Researcher: The target is a bacterial BrnT family toxin: MFEWDENKASLNLKKHGISFEKTQSCFSDPGIVMGHDLSHSGNEDRYIGIAKSEAGRILTFIFTIRRARNGKETFRIISSRQASSKERKAYPR

The starting binder is a nanobody, numbered sequentially along its chain: QVQLQESGGGLVQAGGSLTLSCAVSGLTVSYLIVGWFRQAPGKEREFVAAISNIIGKTYYTDSVKGRFTISRDNAKNTVFLQMNSLKPEDTAVYYCAASEWYTVLGVRREDGYDYWGQGTQVTVSS

Here is the predicted structure of the unmutated complex.
Amino acid sequence: MFEWDENKASLNLKKHGISFEKTQSCFSDPGIVMGHDLSHSGNEDRYIGIAKSEAGRILTFIFTIRRARNGKETFRIISSRQASSKERKAYPR
Amino acid sequence: QVQLQESGGGLVQAGGSLTLSCAVSGLTVSYLIVGWFRQAPGKEREFVAAISNIIGKTYYTDSVKGRFTISRDNAKNTVFLQMNSLKPEDTAVYYCAASEWYTVLGVRREDGYDYWGQGTQVTVSS
């Protein structure tokens, strides 16, 4: 399951040219790389993802995870952009 | 730097149970993908089980499904492997391994893990 703030999604599209709908498709990429976003300070856990979207571009995105009582996970997309040269190297072939 | 220390190995009768522990230092265990591998004498090291703390999934090799359970205790910064219904073919050195990065293909592979423990011997007698 996926969710996001619609205002943040609109700002992200304007700033980076990347929709959160496109970013959602990255979670279907079997080559997805995920890790904890250690650059983020605070009480909330944030994760960084690097994956190929349905359009074939490699994106770097920030998300959080909410786990329901039944164990179902909801991914909340926070930001998304084209991966940098360094980040593209982290993505497996 | 991340360090892993296994414990809980020993000698057990077939059909018995044993709990292995992997104590993690240097990073919070919730930031890690933690896996267990085993190596029997004369064989290559093989995947046993893993827990991805990022996506909340557990993984098992087919021969241990229904008998082994991997779990995490954040307060102890420790991952556990509960091994039930043990068989002589489960005899091996068991290794804990960890990675800061989850990948679908790497979770079951040795090269998907950067940090390794020293191993703990499990011996199952008939």

Modeller: All structures and binding effects here are computed estimates that only experiments could confirm.

Researcher: What does the binder's Ile54 to Trp do in CDR2?

Modeller: It is predicted to bind worse, so the starting design remains the running best. Ile54 rests against the target's strand residues Met34, Gly35 and Tyr47, whereas the Trp variant cannot be placed reliably. The large indole may not fit there.

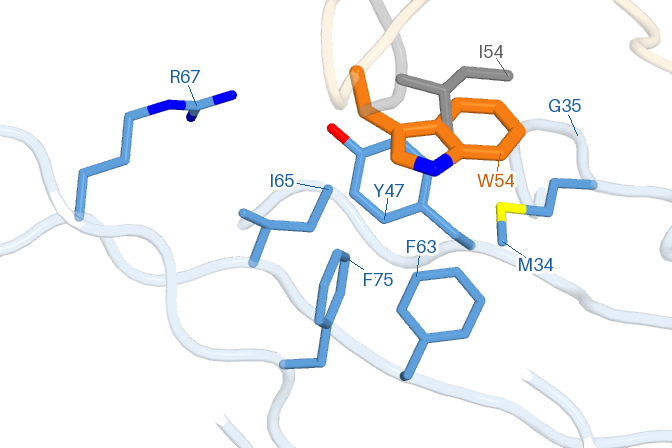
Ile54 to Trp near the target's Met34, Gly35 and Tyr47, with the old side chain gray, the new one orange and target residues blue. Throughout, dashed lines are the polar contacts of just the one model drawn; the discussion ignores those that don't recur across predictions.

Researcher: And Thr103 to Ile, in CDR3?

Modeller: The prediction is essentially unchanged, and Thr stays. It lies against the target's Val33. Ile might seem a good partner for that hydrophobic residue, but the variant's binding geometry is too uncertain to interpret.

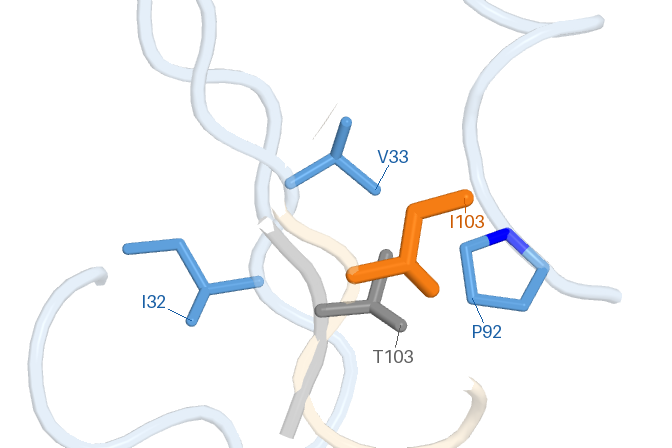
Thr103 to Ile near the target's Ile32, Val33 and Pro92.

Researcher: What about Ile55 to Val, in CDR2?

Modeller: That comes out ahead in the prediction and becomes the running best. Ile55 leans on the target's Met34, while the shorter Val meets Ile65 and Glu73 instead. Losing a carbon may let the loop settle more comfortably, although the binder's Val104 loses its close contact with the target's Pro30.

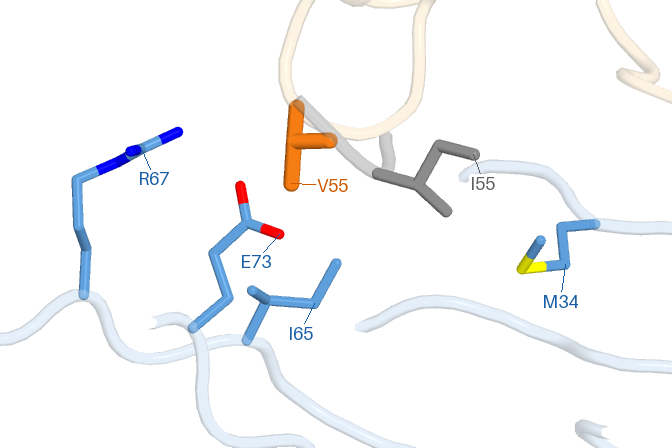
Ile55 to Val near the target's Met34, Ile65 and Glu73.

Researcher: With Val55 in place, how does Tyr31 to Val in CDR1 fare alongside Ile54 to Thr?

Modeller: The pair is predicted to be very damaging and is dropped. Tyr31 lies against the target's His36 and Leu38, and Ile54 against Met34 and Tyr47; the variant has no dependable placement. Val removes an aromatic ring and Thr brings a hydroxyl to a hydrophobic patch, so either could be responsible.

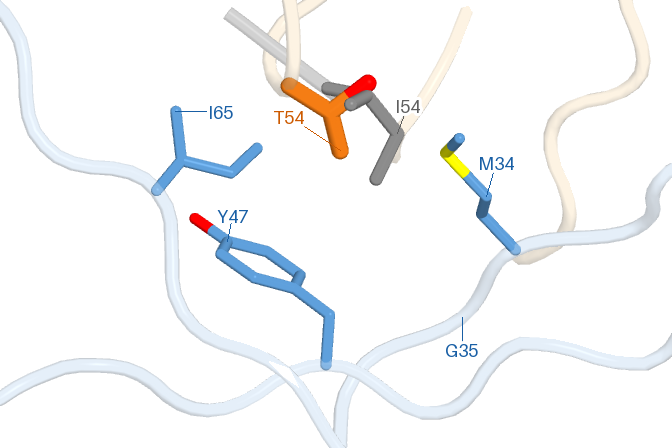
Ile54 to Thr near the target's Met34, Gly35 and Tyr47.

Researcher: Suppose the binder takes Val55 to Gly and Val104 to Gly.

Modeller: Together they are predicted to be tolerated, with no real gain, so both valines stay. Gly55 only grazes the target's Ile65, Glu73 and their neighbours, and position 104 brushes Pro30 and Ile32 either way. The binder's Trp101 gains contact with the target's Ile48, perhaps offsetting the lost packing.

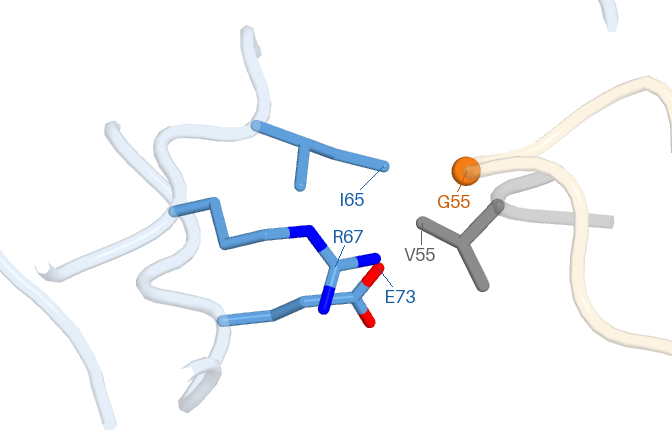
Val55 to Gly near the target's Ile65, Arg67 and Glu73.

Researcher: What happens with Tyr31 to Gln alone?

Modeller: It falls far behind the running best in the prediction. The binder's ring no longer covers the target's His36 and Leu38, and the complex becomes uncertain. A flexible, polar amide probably cannot replace that broad, flat surface.

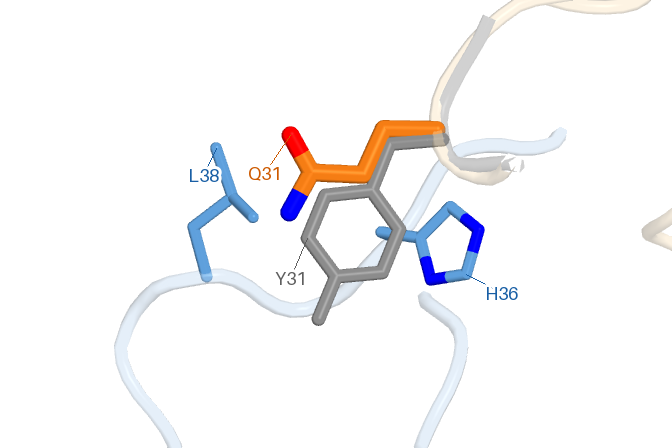
Tyr31 to Gln near the target's His36 and Leu38.

Researcher: And Tyr31 to Leu, combined with Ile54 to Thr?

Modeller: Predicted binding is much worse, and neither is kept. No trustworthy arrangement emerges to replace the contacts with the target's His36, Leu38, Met34 and Tyr47. Leu is hydrophobic but lacks Tyr's shape and hydroxyl, though its effect cannot be separated from that of Thr54.

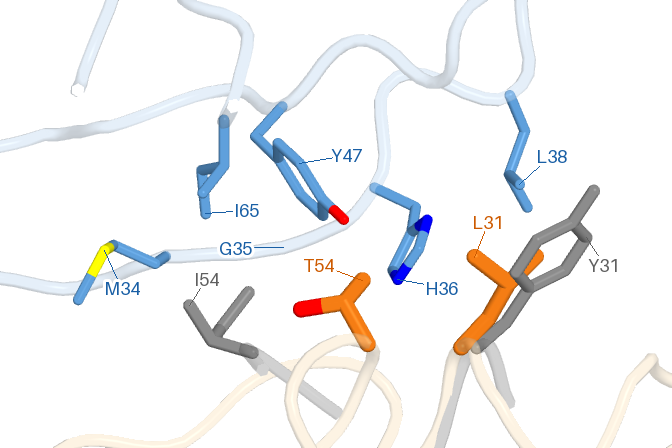
Tyr31 to Leu and Ile54 to Thr, laid onto the earlier design's pose, near the target's Met34, His36, Leu38 and Tyr47.

Researcher: In CDR3, what do Tyr102 to Leu and Thr103 to Ser do?

Modeller: They are predicted to be advantageous, and both join the running best. Leu102 keeps the backbone-to-backbone hydrogen bond with the target's Met34 but gives up Tyr's packing against it. Ser103 only skims Ile32, Val33 and Pro92, where Thr pressed on Val33. Meanwhile, the binder's Trp101 gains the target's Ile48 and Ile50 on a strand and Ala90 on a helix. Smaller neighbours may let the indole sit deeper, but the credit belongs to the pair.

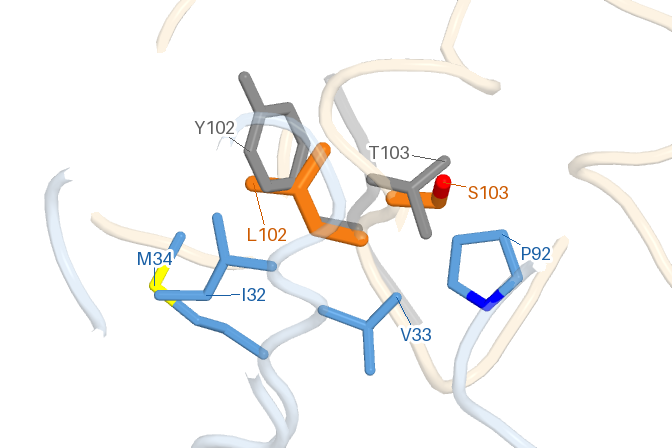
Tyr102 to Leu and Thr103 to Ser near the target's Ile32, Val33, Met34 and Pro92.

Researcher: From there, what about Trp101 to Thr with Leu102 to Ile?

Modeller: That combination is predicted to be severely damaging and is discarded. Trp101 spans the target's Val33, Met34, Gly35, Ile48, Ile50 and Ala90, and the variant finds no convincing position. Thr is probably too small for that largely hydrophobic surface, though Ile could also disturb the backbone bond to Met34.

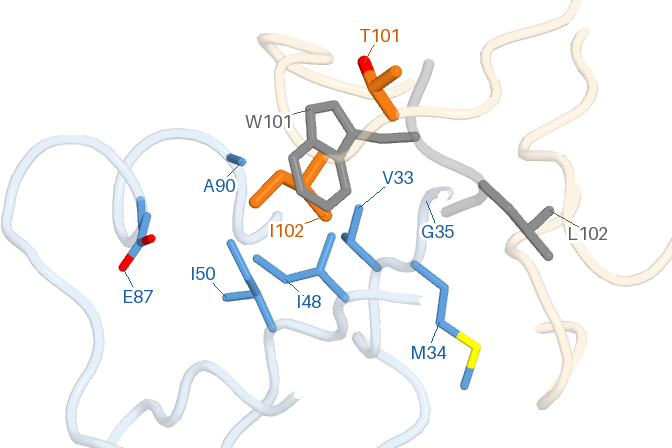
Trp101 to Thr and Leu102 to Ile near the target's Val33, Met34, Ile48, Ile50 and Ala90.

Researcher: How does Asn53 to Gln fare in CDR2?

Modeller: It comes out behind in the prediction, so Asn stays. Asn53 nestles against the target's His36 and shares a backbone hydrogen bond with it. With Gln, the binder's positions 53 and 54 make backbone hydrogen bonds to the target's Arg67 instead, and Val55 leaves Ile65. The extra methylene seems to shift the loop, at a cost the new bonds do not repay.

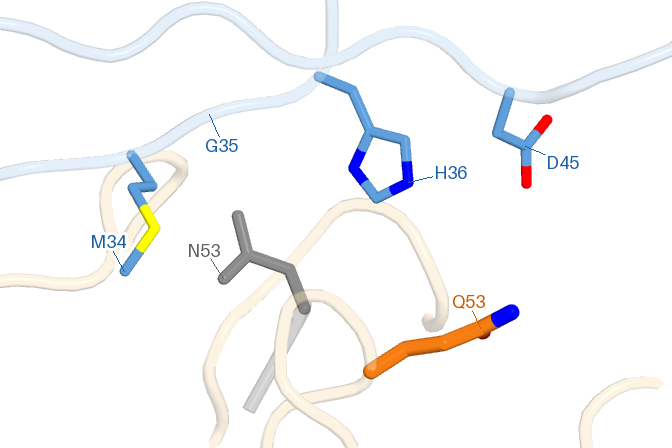
Asn53 to Gln near the target's Met34, Gly35 and His36.

Researcher: And Leu105 to Phe, in CDR3?

Modeller: The prediction puts it well behind the running best. Leu105 fits against Pro30 and Gly31 in a target loop, while the Phe variant's placement is unresolved. A rigid ring may be too bulky so close to the target's backbone.

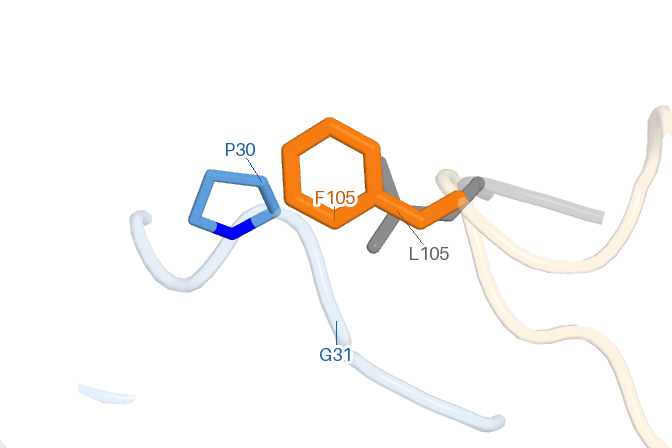
Leu105 to Phe near the target's Pro30 and Gly31.

Researcher: What does the binder's Ser103 to Gly do?

Modeller: It is predicted to bind much worse, so Ser remains. Both residues make only glancing contact with the target's Ile32 and Val33, and Gly no longer reaches Pro92. The larger change is next door, where the binder's Val104 loses its packing and backbone-to-backbone hydrogen bond with Ile32. Glycine's flexibility may loosen this stretch of CDR3.

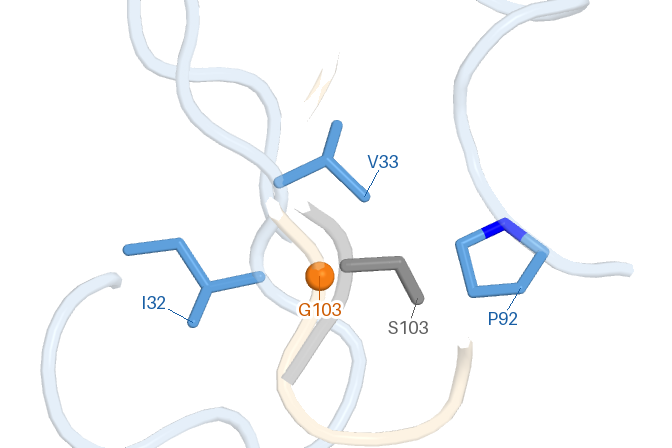
Ser103 to Gly near the target's Ile32, Val33 and Pro92.

Researcher: What about Ile54 to Tyr?

Modeller: This replacement is predicted to be highly damaging and is left out. Ile's fit against the target's Met34 and Tyr47 gives way to an ill-defined complex. As with Trp, an aromatic ring may be the wrong shape for the space.

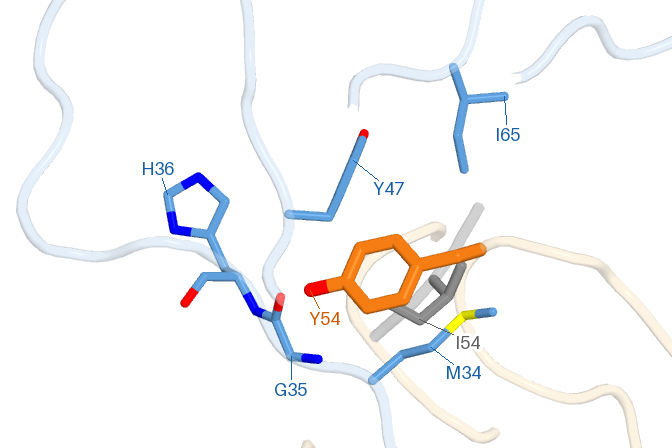
Ile54 to Tyr near the target's Met34, Gly35 and Tyr47.

Researcher: And Tyr31 to Trp together with Ile54 to Arg?

Modeller: They come out far behind in the prediction, leaving the running best unchanged. The variant cannot be positioned with any certainty. Trp enlarges the ring facing the target's His36 and Leu38, while Arg brings length and charge to Met34 and Tyr47. This round cannot separate those possible costs.

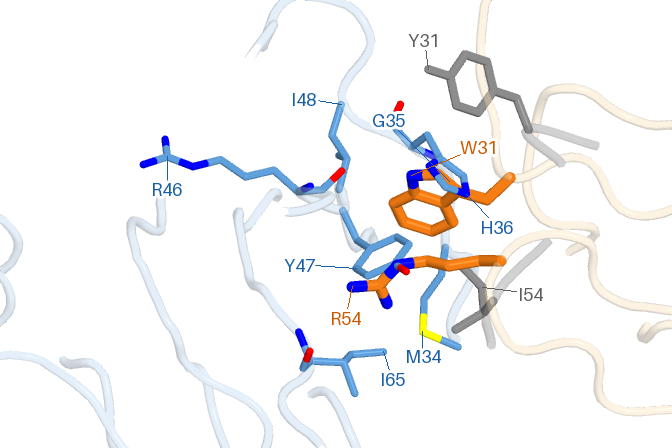
Tyr31 to Trp and Ile54 to Arg, laid onto the earlier design's pose, near the target's Met34, His36 and Tyr47.

Researcher: How about Gly106 to Arg, in CDR3?

Modeller: This is predicted to bind better and is carried into the running best. Gly106 has no consistent target contact, whereas Arg reaches Pro92 in the target's C-terminal tail. Its long aliphatic stem can lie against a proline ring, so added packing is a plausible reason; no salt bridge appears.

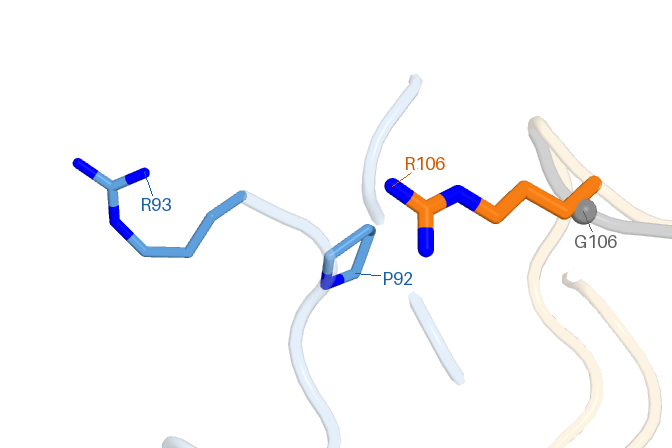
Gly106 to Arg near the target's Pro92 and Arg93.

Researcher: With Arg106 included, what do Ser30 to Gly in CDR1 and Ser103 to Gly do?

Modeller: Predicted binding is far worse, and both serines stay. The binder's position 30 keeps its backbone hydrogen bond to the target's His36, and position 103 loses only a faint touch on Pro92. These contacts explain little. Gly103 was already predicted to be very damaging alone, so it is the likelier cause.

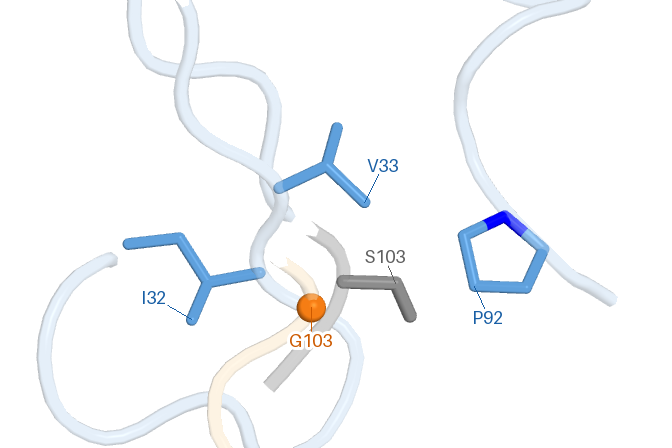
Ser103 to Gly near the target's Ile32, Val33 and Pro92.

Researcher: And Ile54 to Phe?

Modeller: It lands far behind in the prediction. Phe keeps the target's Met34 and Tyr47 and trades Gly35 for Ile65, but the binder's Val104 loses its packing and backbone bond with the target's Ile32. The ring may nudge the whole binder, disturbing CDR3 from a distance.

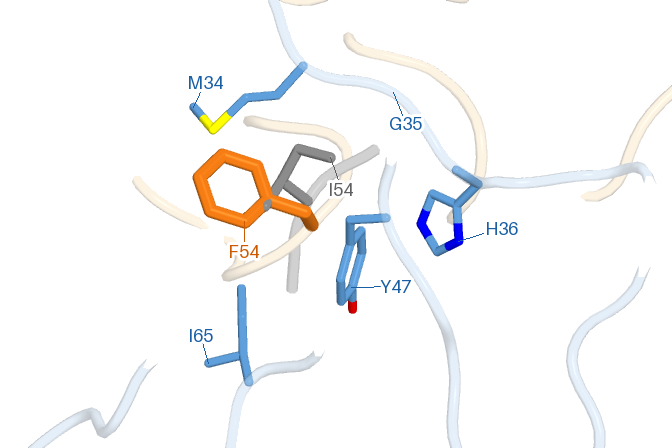
Ile54 to Phe near the target's Met34, Gly35, Tyr47 and Ile65.

Researcher: Which design is best overall?

Modeller: The one carrying Ile55 to Val, Tyr102 to Leu, Thr103 to Ser and Gly106 to Arg. It is predicted to bind far better than the start, with moderate confidence in its interface.

Its sequence is: QVQLQESGGGLVQAGGSLTLSCAVSGLTVSYLIVGWFRQAPGKEREFVAAISNIVGKTYYTDSVKGRFTISRDNAKNTVFLQMNSLKPEDTAVYYCAASEWLSVLRVRREDGYDYWGQGTQVTVSS

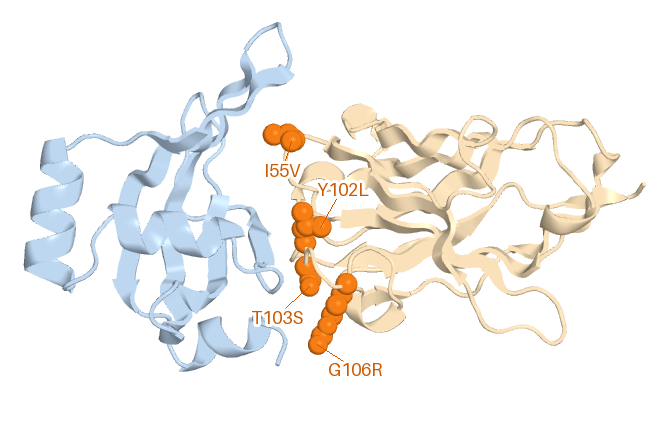
The final complex, with the target pale blue, the binder pale orange and side chains that differ from the start as orange spheres.

Researcher: What does this target want from a binder?

Modeller: The predictions favor hydrophobic side chains and backbone hydrogen bonds along the target's stretch from Pro30 to Leu38. In CDR3, the binder's Trp101 covers the patch around Val33, Ile48 and Ile50, while Leu102 and Val104 pair with the backbone of Met34 and Ile32. A small Ser at 103, Leu at 105 against Pro30, and a long Arg at 106 reaching Pro92 complete that loop's grip.

Around the target's His36, they favor the binder's aromatic Tyr31 and short, polar Asn53, with Ser30 adding a backbone bond. Position 54 suits a branched, hydrophobic Ile against Met34 and Tyr47, and position 55 a compact Val against Ile65.

They disfavor aromatic rings at 54 or 105, Gly at 103, and Gln at 31 or 53. Shrinking Trp101 or making position 54 polar also looks risky, though those replacements appear only in pairs.